The target is a DUF7674 domain-containing protein from Gammaproteobacteria, or possibly one domain of it.

Target sequence: MESIEKLKNSLISLFPSFAEELVEDEPGEFEYREELSLHHIWRCFSYTASKELVQAEVKVIKSLAELVNKSVAAGGVEENAVSTCFLEHASQIGVKKALKPHLSQLARQELR

Starting nanobody, numbered sequentially rather than by an antibody scheme: EVQLVESGGGLVQAGGSLRLSCVASGIIGGFQFAAWYRQPPGNERDWVATIVKSYTFYADSVKGRFTVSRDNAKNTLYLQMNSLEPEDTATYYCWDVKEKIWGQGTLVTVSS

Predicted structure:
Amino acid sequence: MESIEKLKNSLISLFPSFAEELVEDEPGEFEYREELSLHHIWRCFSYTASKELVQAEVKVIKSLAELVNKSVAAGGVEENAVSTCFLEHASQIGVKKALKPHLSQLARQELR
Amino acid sequence: EVQLVESGGGLVQAGGSLRLSCVASGIIGGFQFAAWYRQPPGNERDWVATIVKSYTFYADSVKGRFTVSRDNAKNTLYLQMNSLEPEDTATYYCWDVKEKIWGQGTLVTVSS
């Protein structure tokens, strides 16, 4: 079972600009930070992926797919988060074709 | 043209401390989104720490030992490294997330 922190760190390592997406873009005088959850992480990452995944090196895409495959195989909250906040929107965010060849059979069942 | 120059690396005994600096030229308003990476000998670059606005993020392996900070008036990013271990031996790079540029790197060697 992967921790919230481990997932966050893995995605930042693969896509450095993701750290910016994790931070709410509030240019005002006040600072606050939404508590992170696996669902929040995948929701934010979907935004980064929509802009960068198709142009990424195949090595990076494969590494992301391995992380997704592990999360789906783990089941529970890890599977629910990646499925509902990323995989189920893959067509809408334009990443389905690039990602599908590298996904496990289990992960492909969640891909929409 | 933006350039990043790291400094502060060197040889240090295990348990010691070092402070790395990364000075940016050509950035008006200083670092907004910046990160430290490291490349251990013979390995790929690993993410170390990121600063975005007022938020900081750390890899699990350095959390509690390393602190990233910046001084935007000086266009300088810092990495304070405490409780250094031989596994921290690497070339350390700063990365400007927005400009997508690397510095030249500064070597840190931690001896037993």

Every structure and outcome here is a computer's prediction of binding, and none has been measured.

## Step 1: Y55→R

What happens when Y55→R puts a positive charge in place of an aromatic ring in the binder's CDR2? The modelled interface stays about the same. Neither version settles into a reliable pose, so there are no contacts to compare. The starting design remains the template, our name for the best design so far.

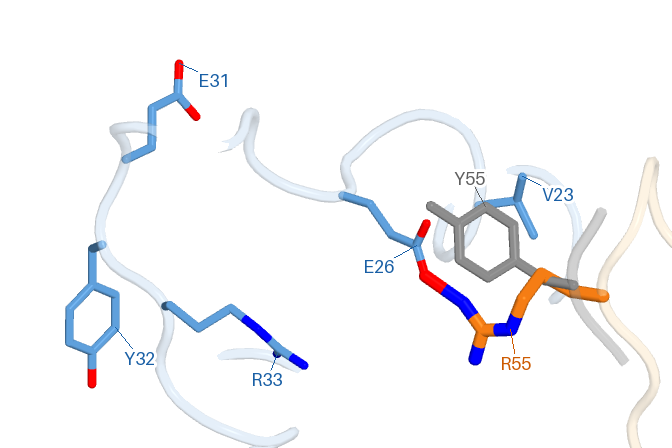
Y55→R near the target's V23, E26, E31, Y32 and R33, with the old side chain gray, the new one orange and target residues blue. In every panel, a dashed line is a polar contact in that particular model; only those that persist from model to model count as bonds in the text.

## Step 2: S54→T/V97→I

Does it matter if S54→T/V97→I adds one carbon each in CDR2 and CDR3? The modelled interface is essentially unchanged. The binder's placement is still uncertain, so we learn little about either position, and neither swap is kept.

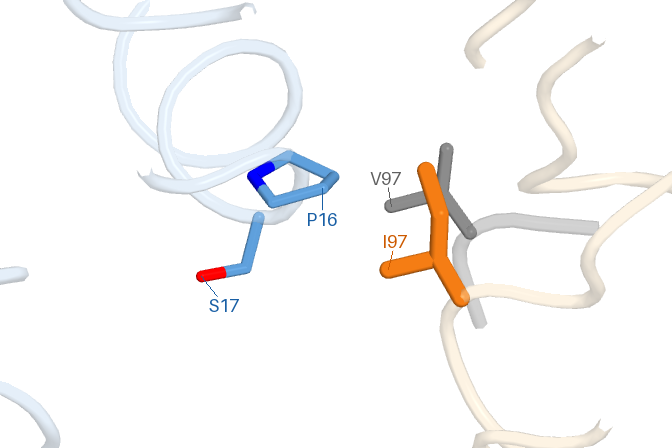
V97→I with the target's P16 and S17.

## Step 3: F57→S

How does the binder fare when F57→S trades a CDR2 ring for a small polar group? The modelled interface deteriorates. Serine offers much less hydrophobic surface, which may be the cost, but without a dependable pose on either side we cannot point to a lost contact. F57 stays.

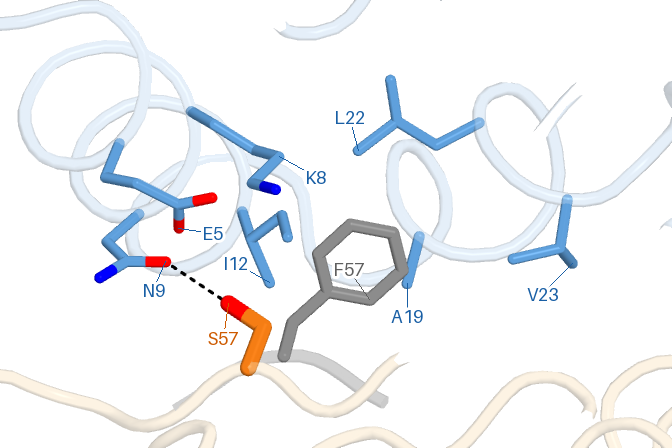
F57→S with the target's E5, K8, N9, I12, A19, L22 and V23.

## Step 4: V52→I

What does one more carbon in CDR2 do, through V52→I? It improves the modelled interface. Where there was no trustworthy pose, I52 now rests against the target's E20 and V23. The longer side chain plausibly reaches the valine and the nonpolar stem of the glutamate, helping the binder settle. This variant becomes the template.

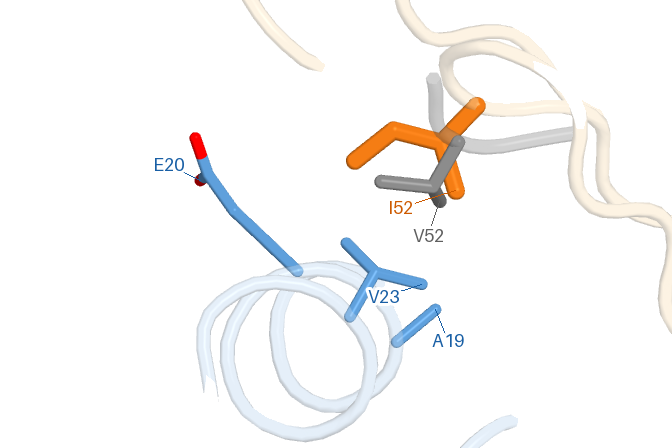
V52→I with the target's A19, E20 and V23.

## Step 5: F57→Y

What follows when F57→Y adds a hydroxyl to the CDR2 ring? The modelled interface deteriorates, and the pose becomes uncertain. In the template, F57 lies against the target's K8, I12, A19 and V23, a largely hydrophobic patch if we include the lysine's carbon chain. A hydroxyl there may give up water without finding a good partner. We keep phenylalanine.

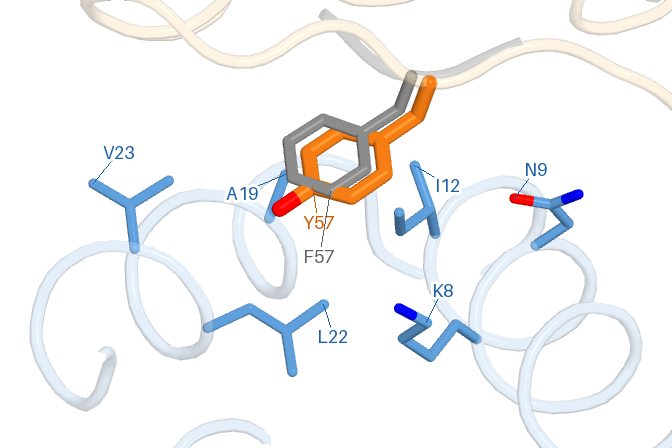
F57→Y with the target's K8, N9, I12, A19, L22 and V23.

## Step 6: K98→N

And if K98→N places a short, neutral amide in CDR3? The result is a deterioration of the modelled interface. The binder's K98 forms a salt bridge with the target's E20, whereas the asparagine variant has no convincing pose. Asparagine can donate hydrogen bonds, but it may be too short to serve this glutamate. The template is unchanged.

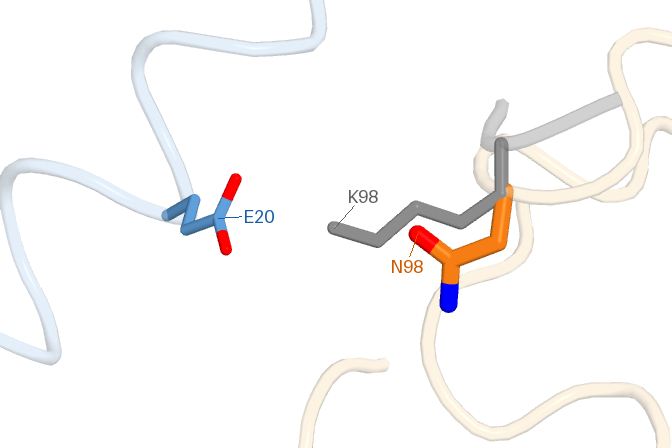
K98→N with the target's E20.

## Step 7: Y58→N

Where does Y58→N, a smaller side chain in CDR2, leave us? The modelled interface holds about level. Both residues make a hydrogen bond to the target's N9 through their own backbone, which probably explains why the side chain matters so little. With nothing gained, Y58 remains.

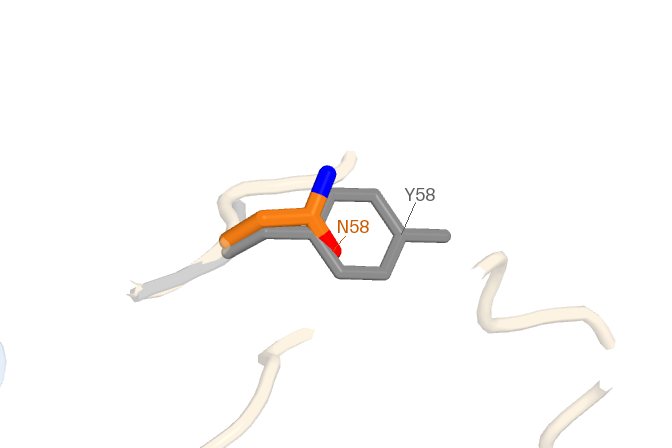
Y58→N, with no target residue close enough to be drawn.

## Step 8: F33→M/Y55→F

What comes of F33→M/Y55→F, a flexible chain in CDR1 and a ring without its hydroxyl in CDR2? Together they make the modelled interface deteriorate. The template sets F33 against the target's S17, A19 and E20, and Y55 against its V23, but the variant cannot be placed with confidence. Either swap could be responsible, and both are dropped.

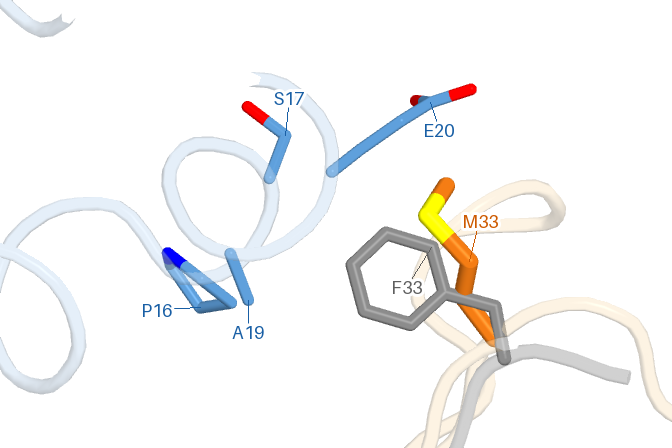
F33→M with the target's P16, S17, A19 and E20.

## Step 9: Y55→L

How does a branched aliphatic side chain do in CDR2, with Y55→L? The modelled interface deteriorates sharply. The binder's Y55 leans on the target's V23, and with leucine no reliable pose survives. Leucine would normally suit a valine neighbour, so hydrophobicity alone seems insufficient, and tyrosine's shape or hydroxyl may matter. Arginine's harmlessness in step 1 says little, since there was then no settled pose to lose. Y55 stays.

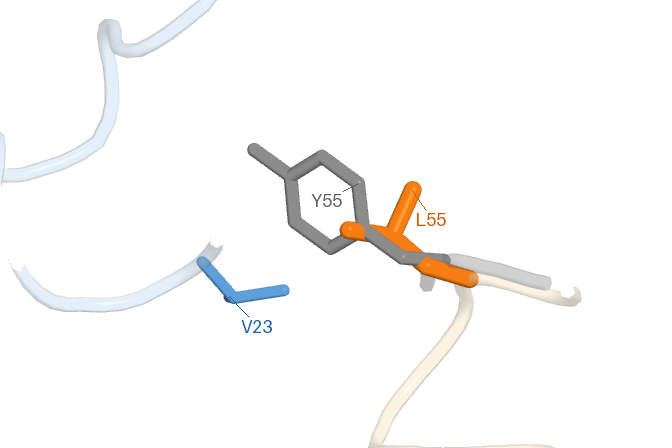
Y55→L with the target's V23.

## Step 10: F33→L/K98→Y

What if F33→L/K98→Y removes a ring from CDR1 and adds one to CDR3? Here the modelled interface improves. The binder's L33 touches only the target's S17, giving up A19 and E20. Meanwhile Y98 replaces the salt bridge to the target's E20 with a hydrogen bond and also packs against that residue. Elsewhere, the binder's Y37 and Y55 gain hydrogen bonds to the target's backbone at S13 and E24, respectively.

The smaller residue at 33 may leave room for the new ring, but we cannot divide the credit between the swaps. Both enter the template.

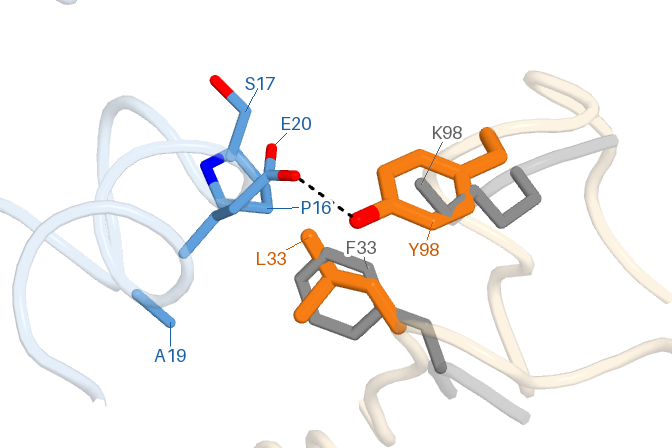
F33→L/K98→Y with the target's P16, S17, A19 and E20.

## Step 11: Y58→W

Does a larger CDR2 ring, from Y58→W, make a difference? The modelled interface hardly moves. The backbone hydrogen bond to the target's N9 persists, as it did with asparagine. The binder's Y37 picks up contact with the target's P16, while its K63 loses a salt bridge to the target's E5. Position 58 appears tolerant, and the template keeps its tyrosine.

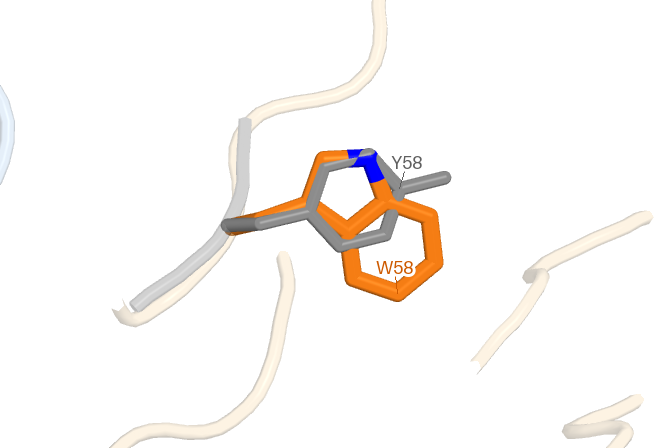
Y58→W, with no target residue close enough to be drawn.

## Step 12: T50→N/I52→W

What is the effect of an amide and a bulky ring in CDR2, with T50→N/I52→W? A large deterioration of the modelled interface follows, leaving no credible pose. In the template, T50 only grazes the target's I12 and A19, while I52 fits against its E20 and V23. Tryptophan may overfill that space, or asparagine may sit poorly beside nonpolar residues. The pair does not tell us which, and neither is retained.

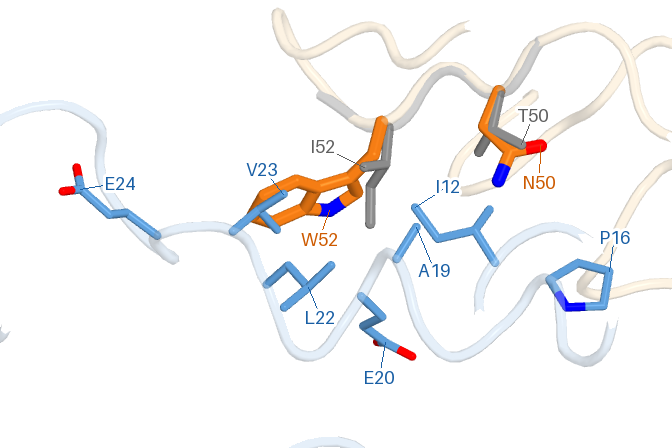
T50→N/I52→W laid onto the template's pose, with the target's I12, P16, A19, E20, L22, V23 and E24.

## Step 13: Y98→F

What changes when Y98→F takes the hydroxyl off the CDR3 ring? The modelled interface deteriorates markedly, and the binder's position becomes doubtful. Y98 both packs against the target's E20 and hydrogen-bonds to it, and phenylalanine can offer only the packing. Taken with the lysine and asparagine results, this suggests that the glutamate needs a polar partner with enough reach. Y98 is kept.

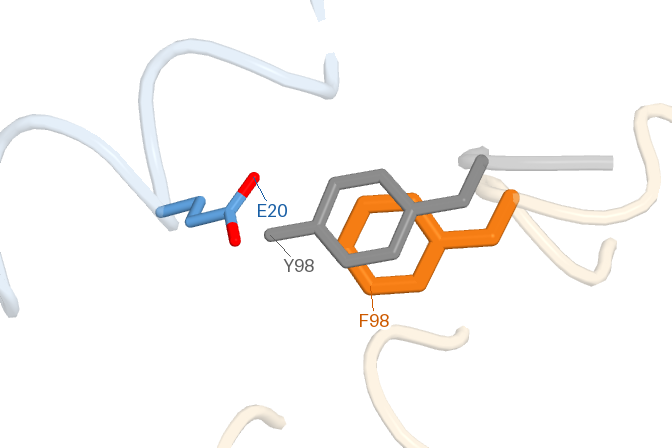
Y98→F with the target's E20.

## Step 14: F57→Y

How does F57→Y play out now that the template carries L33 and Y98? The modelled interface deteriorates steeply. This time there is a pose to inspect: Y57 still meets the target's K8, I12 and A19 but loses V23. The binder's I52 gains contact with the target's A19, and its K53 with V23. However, the salt bridges from the binder's K53 and K63 to the target's D25 and E5 disappear, as does Y55's hydrogen bond to the target's E24 backbone.

The hydroxyl seems to shift how the binder sits, at a cost well beyond its own position. F57 remains.

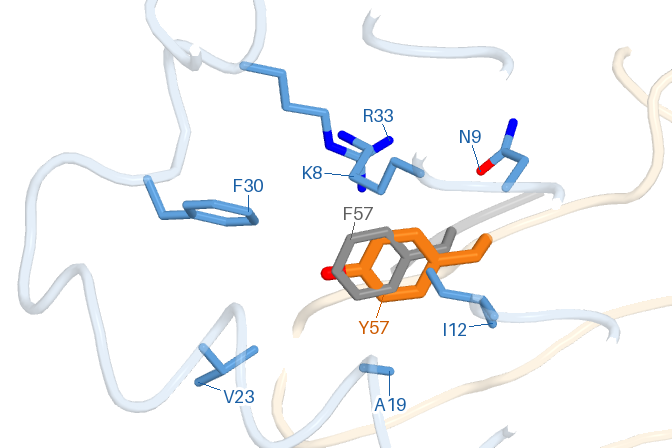
F57→Y with the target's K8, N9, I12, A19, V23, F30 and R33.

## Step 15: W95→L

What happens when W95→L shrinks a large CDR3 side chain? We see an improvement in the modelled interface. Both residues pack against the target's P16, so the contacts do not explain the gain. Leucine may simply fit the proline ring with less crowding. L95 joins the template.

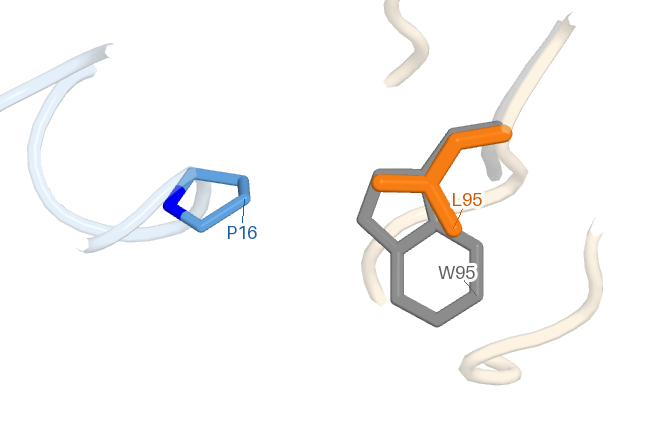
W95→L with the target's P16.

## Step 16: T50→R/Y55→F

What do we get from T50→R/Y55→F, which adds a charge and removes a hydroxyl in CDR2? The modelled interface deteriorates badly, and no dependable pose remains. The template's Y55 now packs against the target's V23 and E24 and hydrogen-bonds to both the backbone and side chain of E24. Phenylalanine has no hydroxyl to offer there. Arginine also brings bulk and charge to where T50 just brushes the target's I12 and A19. Either could do the damage, so the template stands.

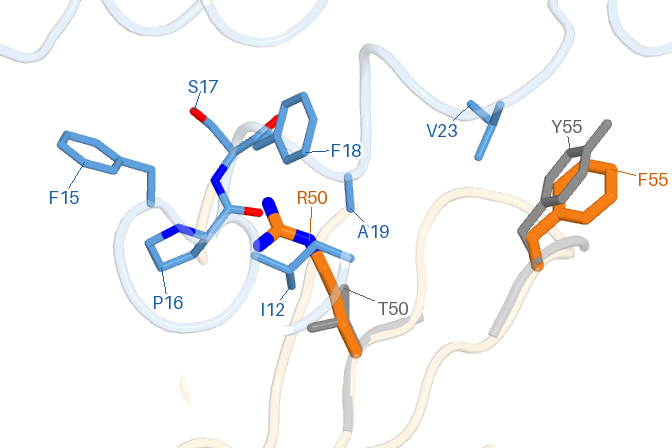
T50→R/Y55→F laid onto the template's pose, with the target's I12, F15, P16, S17, F18, A19 and V23.

## What the target asks of a binder

The best design is the template from step 15, carrying F33→L/V52→I/W95→L/K98→Y. Its modelled interface is far better than the start's, though predicted with only moderate confidence.

Final sequence: EVQLVESGGGLVQAGGSLRLSCVASGIIGGFQLAAWYRQPPGNERDWVATIIKSYTFYADSVKGRFTVSRDNAKNTLYLQMNSLEPEDTATYYCLDVYEKIWGQGTLVTVSS

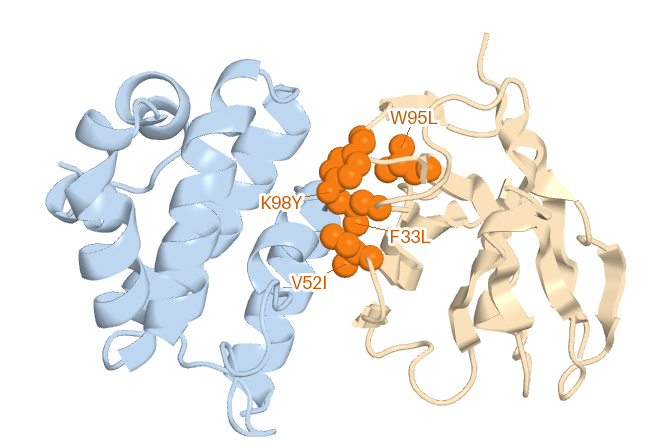
The final complex, with the target pale blue, the binder pale orange and side chains that differ from the start as orange spheres.

The predictions favor nonpolar side chains of the right size along the target's helical surface. The binder's F57 covers the target's K8, I12, A19, L22 and V23, and I52 lies against its E20 and V23. The binder's L95 and V97 meet the target's P16, while V97 and L33 touch its S17.

At the target's acidic residues, the predictions favor polar partners that reach them: the binder's Y98 for E20, and its Y55 and K53 for the loop residues E24 and D25. The framework contributes too, although it was never varied. The binder's W47 packs on the target's N9, I12 and S13, Y37 hydrogen-bonds to the S13 backbone, and E44 and K63 form salt bridges with the target's K59 and E5.

On the binder, the predictions argue against serine or tyrosine at 57, asparagine or phenylalanine at 98, and leucine at 55. Methionine at 33, larger polar residues at 50, tryptophan at 52 and phenylalanine at 55 are suspect, but appeared only in pairs, while position 58 accepts both a smaller and a larger side chain. Above all, the predictions favor a plain ring on the target's hydrophobic patch and a ring with a hydroxyl beside its glutamates.